# A nanobody at the surface of a PTS sugar transporter subunit IIA

The starting design was a 125-residue nanobody (VHH) modelled against PTS sugar transporter subunit IIA from Enterococcaceae. All structures and binding effects described here were predicted by computation, and none was measured.

Target sequence: MQQGRILKVGEQAVDKEENILIFFGENITEGLRPYSVVQSIDEPEKIELSVGDKILFGQQEYQVTYVGRLVNQNLQTIQHTSFVFSDEPQDKLTSSVYLTPAKLPDISAGMTITYC

Starting nanobody: DVQLVESGGGLVQPGGSLRLSCAASGFTSSIKTMGWFRQAPGKEREFIGAINLDEGRIYYAVSEKGRFTISRDNSKNTLYLQMNSLRPEDTAVYYCAASSFRFIFIRNHYAFQYWGQGTLVTVSS

Folding the sequences together gives this model.
């Protein structure tokens, strides 16, 4: 179990018409910040997501249904993944984690993210 | 089966213009966005702009506003990038890309699933 914290939610990071949130660590490039959620993960090198794992956005619980082949490497190095809140895994990104239920969580700066 | 093929690159003098084309084929109904990126030597891939295929809404990088125009020919399934007032710093490989997300978080090339091979644009006197 690893925990992270949302440091900042970019002003264009959330679109109610899209069920995706794109996360990066603090070393995110300036051009990506407005469109991304910036997190800081304690001991990111220990993250190993698998199908069936749980991810909590604060108290909002989700279950992992797909893990792209680059997800664990990217989380461990640059704390990057794209969370896709969809039950229909089409055209999957290699850096994406699919989560159920298919509903965007509420997110805010200061929120704890738990990687179970 | 999704294929993107860029063309129209080449050598152009400063102040000149080029129009790049991207021929697209094999799209599924899940593809919502096409866009243009570029990559100069030693730099990260840079977002230029994108178009939402359903609504026709176009998004540009702030830095390229006014010089570059994106357009699309739906009958030919072709995306265009019109580049005017070219400068030596526009020298780069230009890429066409496609995504299943409508509101692509620009400059984040990780949100695009499909890429063309790139076409080189050189701006030099």

Residues are numbered sequentially along each chain, without an antibody numbering scheme. The nanobody engaged the target mainly through its third complementarity-determining region, CDR3. Binder Phe101, Arg102, Phe103 and Phe105 lay along a target loop carrying Ala13, Asp15 and Glu18, and the adjoining strand at Ile20. Binder Asn108 and Tyr110 covered a largely nonpolar patch formed by target Ile22, Phe24, Leu32 and His80. On another target loop, Asp91 was surrounded by binder Ser100, Gln113 and Tyr114, together with Ser30 from CDR1.

## CDR1 beside target Asp91

Trial 1 made the edit p.Ile31Leu in CDR1, where the isoleucine only grazed target Asp91. Predicted binding was weaker, and the starting design was retained. The variant could not be placed reliably on the target, so no contacts were available to explain why moving a side-chain branch mattered.

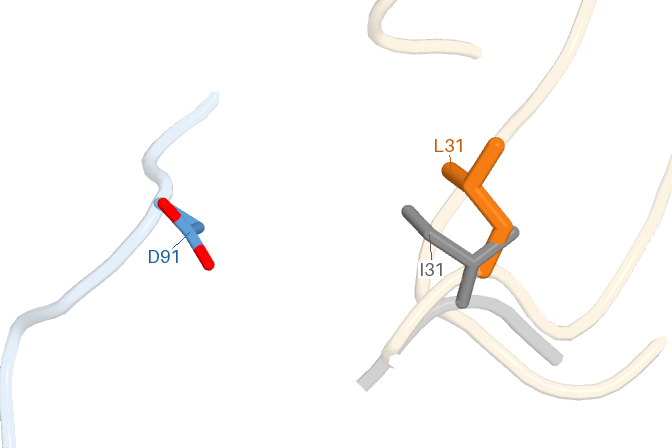
The edit p.Ile31Leu beside target Asp91, with the old side chain in gray, the new one in orange and the target in blue. These views use one predicted model apiece and draw its polar contacts as dashes; the text follows the consensus of the predictions, so the two can differ.

## CDR3 along the target's N-terminal loop and strand

In trial 2, p.Phe105His replaced a ring that rested against target Ala13, Ile20 and Tyr35. The modelled interface improved, and the edit was carried forward. The histidine formed hydrogen bonds to the backbone of target Ala13 and Ile20 while packing against Ile20 and Ile22. Its compact, polar ring probably suited a site where backbone groups lay beside aliphatic side chains, since phenylalanine could offer only the packing.

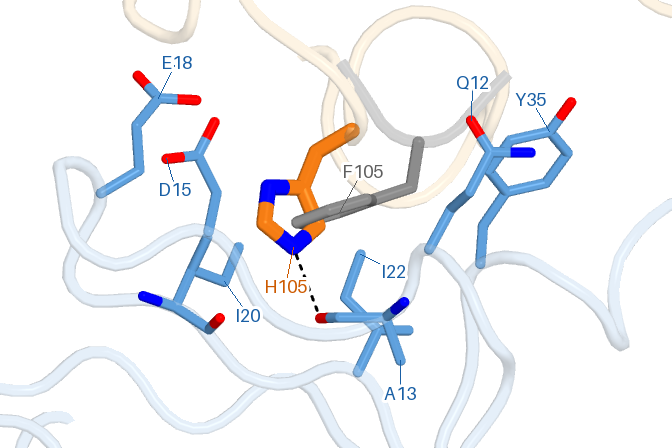
The edit p.Phe105His among target Ala13, Ile20, Ile22 and Tyr35.

Trial 3 introduced p.Asn108Phe at an asparagine that touched target Ile22 and Leu32 and, in the best design so far, hydrogen-bonded to target Ser36. The variant underperformed in silico and was set aside. No dependable bound arrangement emerged. A phenyl ring may have been too bulky for the space, despite the nonpolar neighbours.

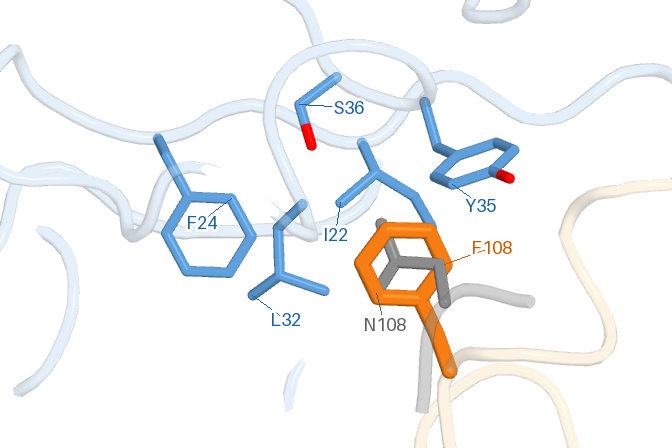
The edit p.Asn108Phe with target Ile22, Leu32 and Ser36.

Trial 4 combined p.Phe101Tyr and p.Phe103Gly. Binder Phe101 had lain against target Glu18 and Ile20, and Phe103 against target Asp15 and Glu18. Predicted binding was much stronger, and both edits entered the best design so far. Tyr101 kept the same partners, Gly103 made a backbone hydrogen bond to target Glu18, and binder Ile104 gained one to target Asp15. Removing a hydrophobic ring from between two acidic residues may have let the binder's main chain settle closer, although neither edit was tested alone and the gain belonged to the pair.

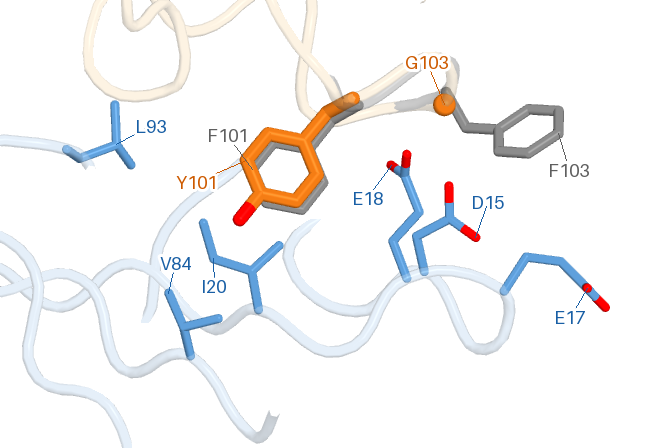
The edits p.Phe101Tyr and p.Phe103Gly near target Asp15, Glu18 and Ile20.

## Contacts with target Glu18 and Asp91

Trial 5 paired p.Arg102Lys with p.Tyr114Met. The arginine had bonded through its backbone to target Glu18, while the tyrosine both touched and hydrogen-bonded to target Asp91. The modelled interface deteriorated, so neither edit was kept. Lys102 preserved the backbone bond, but Met114 only rested against Asp91. That aspartate also gained a hydrogen bond from binder Thr28 and lost contact with binder Ser100. Loss of the tyrosine hydroxyl was a plausible cost, though the lysine could have contributed.

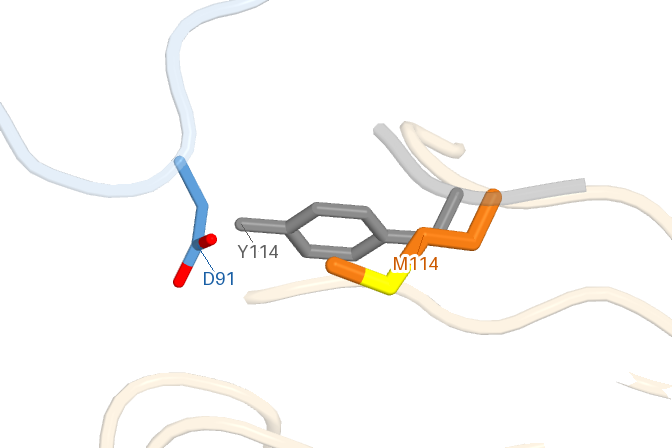
The edit p.Tyr114Met beside target Asp91.

In trial 6, p.Arg102Thr alone altered the residue whose backbone bonded to target Glu18. This design underperformed the best design so far in silico and was dropped. Threonine made the same bond, so the contacts did not explain the result. Arginine's charge may have complemented the acidic loop, or a β-branched residue may have disfavoured the local conformation.

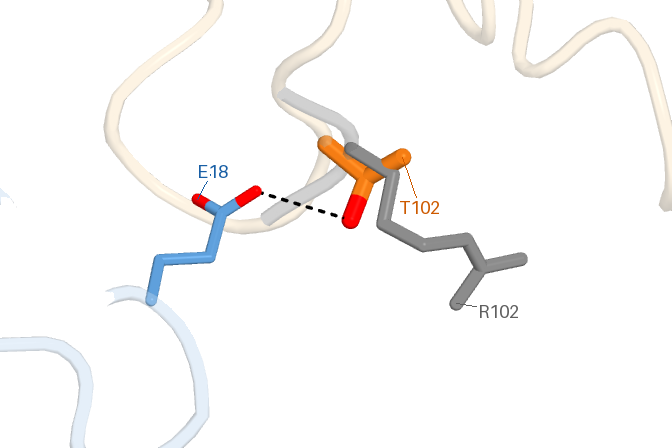
The edit p.Arg102Thr next to target Glu18.

Trial 7 brought together p.Gly103Asp and p.Tyr114Asn, changing the glycine that bonded to target Glu18 and the tyrosine that held target Asp91. Predicted binding was far weaker, and the pair was discarded. The variant had no trustworthy position on the target. A carboxylate near target Asp15 and Glu18 would be expected to meet repulsion, and asparagine might not reach Asp91, but the two effects could not be separated.

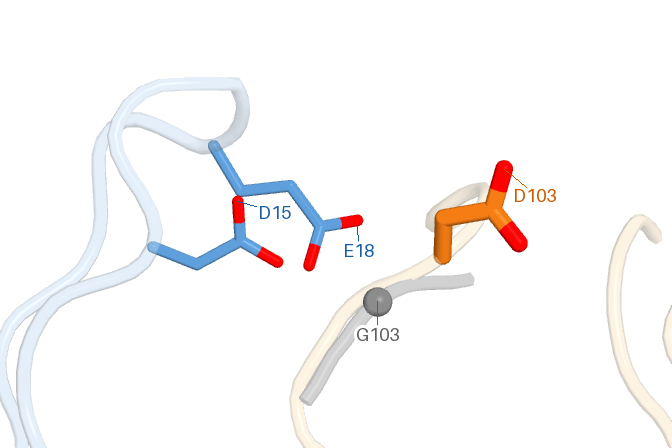
The edit p.Gly103Asp near target Asp15 and Glu18, with the variant laid onto the earlier design's pose.

## The middle of CDR3 at target Gln12 and Ala13

Trial 8 tested p.Ile104Asn. The isoleucine had contacted target Gln12, Asp15 and Tyr35, with a backbone hydrogen bond to Asp15. The variant outperformed its parent in silico and became the best design so far. Asn104 gave up Tyr35, retained the other contacts and added a hydrogen bond to the backbone of target Gln12. A small amide apparently matched this polar loop better than a hydrocarbon did.

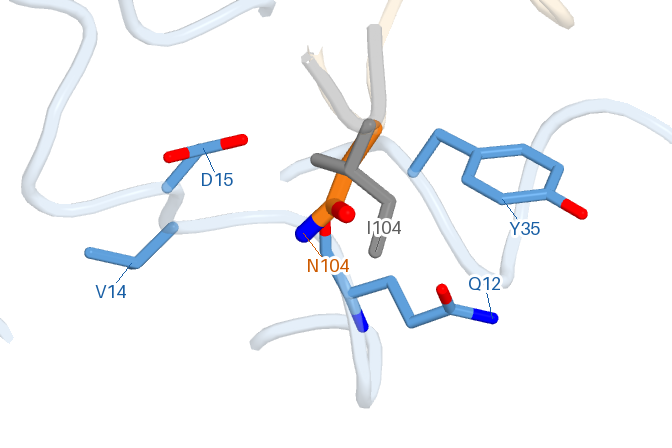
The edit p.Ile104Asn among target Gln12, Val14, Asp15 and Tyr35.

With p.His105Lys, trial 9 replaced a histidine that now bonded to the backbone of target Ala13 and packed against Ala13, Ile20 and Ile22. The modelled interface deteriorated sharply, and histidine stayed. Lysine kept the Ala13 bond and touched both isoleucines, but neighbouring binder Asn104 lost its hold on target Asp15 and traded its bond to the Gln12 backbone for one to the side chain. The long, charged residue probably fitted only by disturbing the adjacent segment.

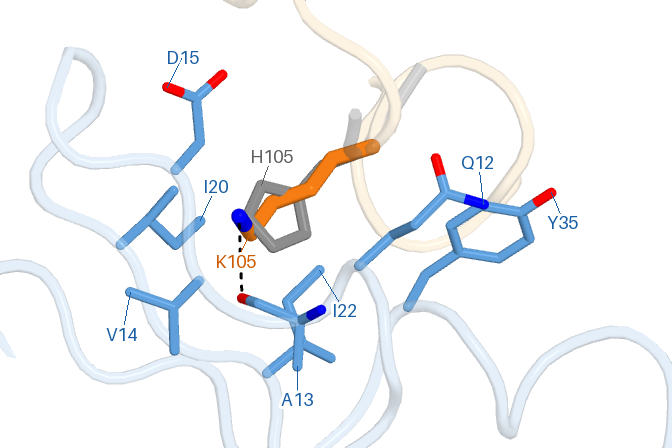
The edit p.His105Lys with target Gln12, Ala13, Asp15, Ile20 and Ile22.

## The nonpolar patch and its borders

Trial 10 applied p.Ala111Val to an alanine in only marginal contact with target Ile22 and Leu93. Weaker predicted binding followed, and the edit was not adopted. Valine did pack against Ile22, so the contacts gave no evident reason for the loss. Its branched side chain may have been awkward within CDR3 itself.

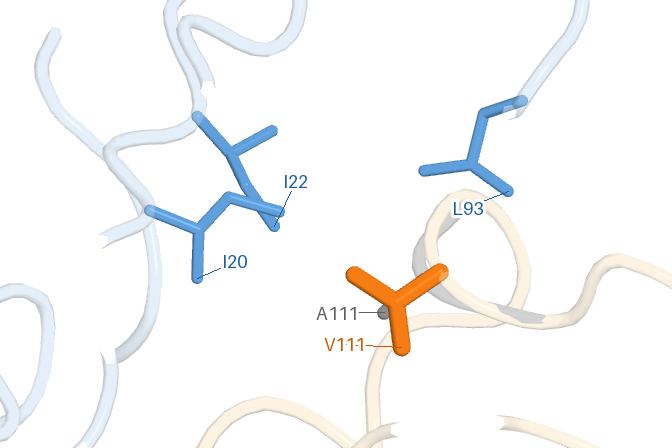
The edit p.Ala111Val near target Ile20, Ile22 and Leu93.

Trial 11 changed two tyrosines through p.Tyr101Asn and p.Tyr110Phe. The first had covered target Glu18 and Ile20, and the second target Phe24, Leu32 and His80. In silico, the pair underperformed by a wide margin and was rejected. Phe110 kept the same partners, whereas Asn101 scarcely reached its own. Binder Asn108 also left target Leu32, and at target Asp91, binder Thr28 and Ile31 made contact while Ser100 lost it. Losing the ring at position 101 seemed the likelier cause, without excluding a cost at position 110.

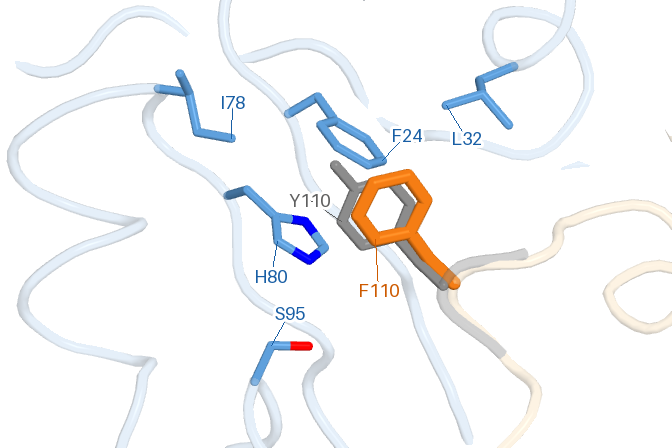
The edit p.Tyr110Phe against target Phe24, Leu32 and His80.

## The target's Gln90 loop and the binder's aromatic contacts

Trial 12 made p.Ser30Arg in CDR1, at a serine that hydrogen-bonded to target Asp91. Predicted binding was essentially unchanged, and the serine remained. Arginine formed a salt bridge with Asp91 and both touched and hydrogen-bonded to target Gln90. The cost of desolvating and ordering a long side chain may have cancelled the value of these contacts.

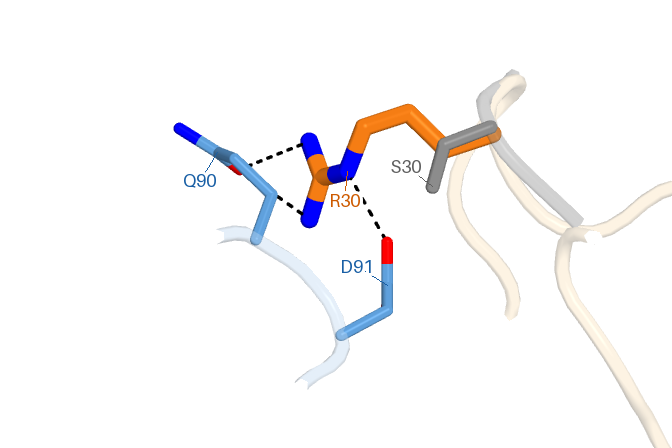
The edit p.Ser30Arg beside target Gln90 and Asp91.

In trial 13, p.Tyr101Trp accompanied p.Tyr110Phe, again altering the ring on target Glu18 and Ile20 and the ring on target Phe24, Leu32 and His80. The modelled interface deteriorated, and both tyrosines were retained. The new rings preserved those contacts, and Trp101 additionally reached target Val84, which left the decline unexplained. Tryptophan's bulk or the missing hydroxyl at either position could have been responsible. Because trial 11 shared p.Tyr110Phe and fared worse, position 101 appeared to tolerate a large ring better than a short amide.

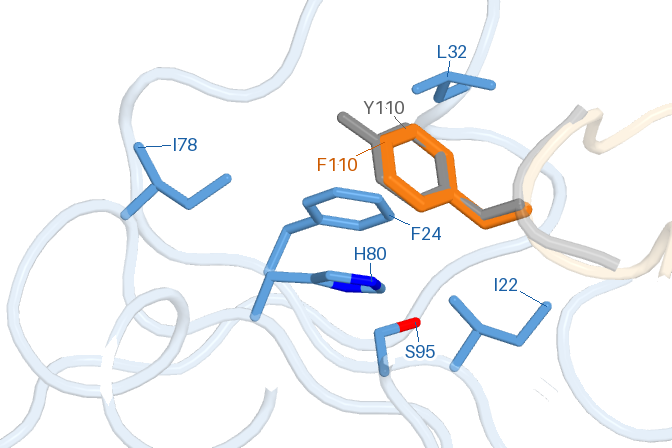
The edit p.Tyr110Phe surrounded by target Ile22, Phe24, Leu32, Ile78 and His80.

Trial 14 joined p.Ser30Arg, at the serine bonded to target Asp91, with p.Arg107Tyr, at an arginine lying against target Tyr35. The variant performed about as well in silico as the best design so far and did not replace it. Arg30 again engaged target Gln90 and Asp91, and Tyr107 still lay against Tyr35. Since p.Ser30Arg had been neutral alone, position 107 seemed to accept either side chain, perhaps because both offered a flat packing surface.

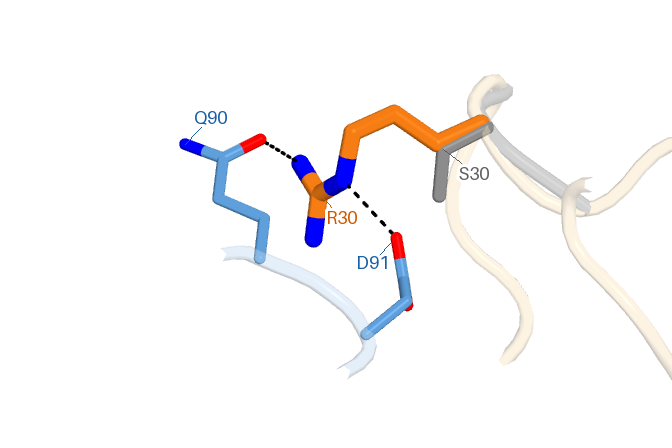
The edit p.Ser30Arg with target Gln90 and Asp91.

## Side chains around target Ile22

Trial 15 combined p.Asn108Ile and p.Gln113Tyr. The asparagine had touched target Ile22 and Leu32, while the glutamine had contacted target Asp91 and Leu93 and bonded to the Asp91 backbone. Predicted binding became much weaker, and neither edit was carried forward. Ile108 added contact with target Tyr35. Tyr113 kept the packing but lost the hydrogen bond, and binder Ser100 came away from Asp91. A looser hold on that loop, a poor fit of isoleucine at position 108, or both could have accounted for the decline.

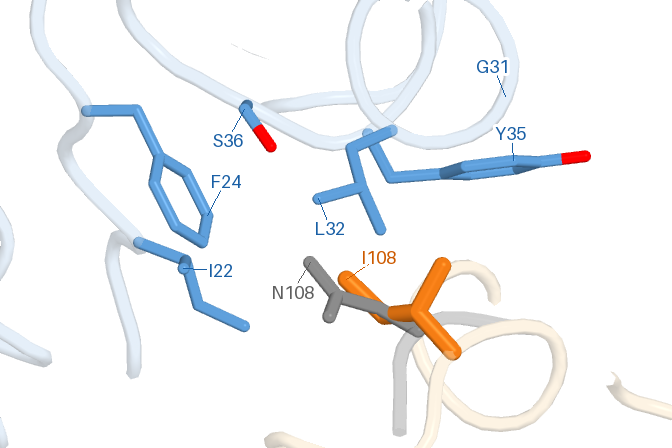
The edit p.Asn108Ile among target Ile22, Leu32, Tyr35 and Ser36.

Trial 16 introduced p.His105Leu at the histidine that bonded to the target Ala13 backbone and sat against Ala13, Ile20 and Ile22. The leucine variant underperformed in silico and was not kept. Leucine touched only Ile22. Binder Gly103 lost its bond to target Glu18, while binder Asn104 lost its bond to target Asp15 and switched from the backbone of Gln12 to its side chain. Together with the phenylalanine and lysine results, this suggested that the site favoured ring shape and hydrogen bonding in one residue.

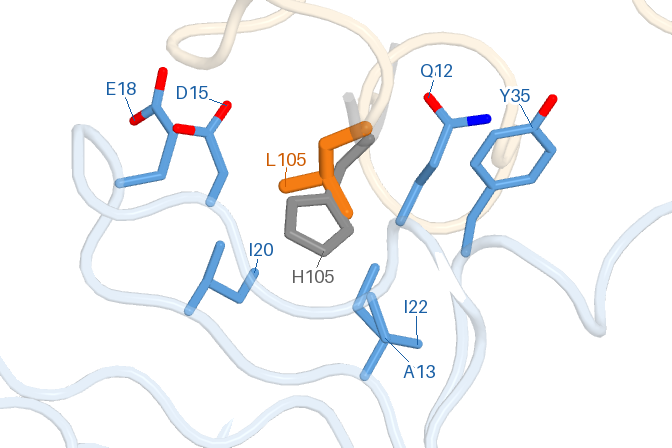
The edit p.His105Leu with target Ala13, Asp15, Glu18, Ile20 and Ile22.

## The interface as a whole

The best design overall came from trial 8 and carried p.Phe101Tyr, p.Phe103Gly, p.Ile104Asn and p.Phe105His. Its predicted binding was far stronger than that of the starting design, and its interface was modelled with confidence. Its contacts also included binder His109 against target Leu32 and the binder's framework residue Glu44 against target Thr29.

Final nanobody: DVQLVESGGGLVQPGGSLRLSCAASGFTSSIKTMGWFRQAPGKEREFIGAINLDEGRIYYAVSEKGRFTISRDNSKNTLYLQMNSLRPEDTAVYYCAASSYRGNHIRNHYAFQYWGQGTLVTVSS

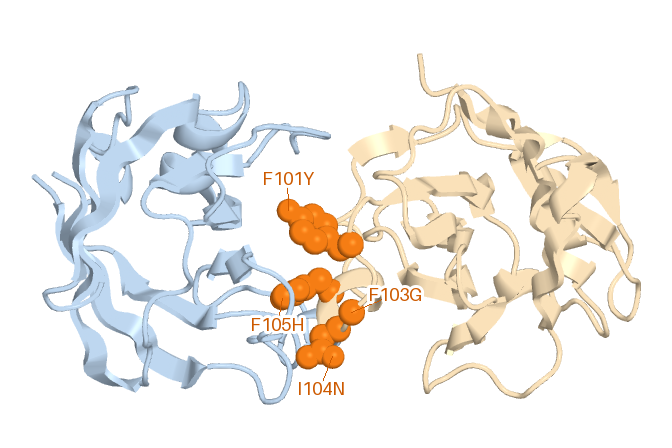
The whole final complex, with the target in pale blue, the binder in pale orange and the side chains that differ from the start as orange spheres.

Above all, the predictions favoured a CDR3 that followed the target loop from Gln12 to Glu18 through hydrogen bonds involving the main chain. The preferred binder segment had an aromatic residue at 101, arginine at 102, glycine at 103, a small amide at 104 and histidine at 105, with Tyr101 and Gly103 introduced only as a pair. Over the nonpolar patch, the favoured design kept binder Asn108, Tyr110 and a small Ala111. Around target Asp91, it kept the hydrogen-bonding side chains of binder Gln113 and Tyr114, while positions 30 and 107 tolerated the alternatives tried.

The computed results argued against leucine at binder position 31, threonine at 102, lysine or leucine at 105, and larger hydrophobic residues at 108 and 111. Paired edits also cautioned against a short side chain at 101, an acid at 103 and the loss of hydrogen bonds at 113 or 114. Extra contacts alone did not ensure stronger predicted binding, and every improvement instead coincided with a new hydrogen bond along the target's N-terminal loop.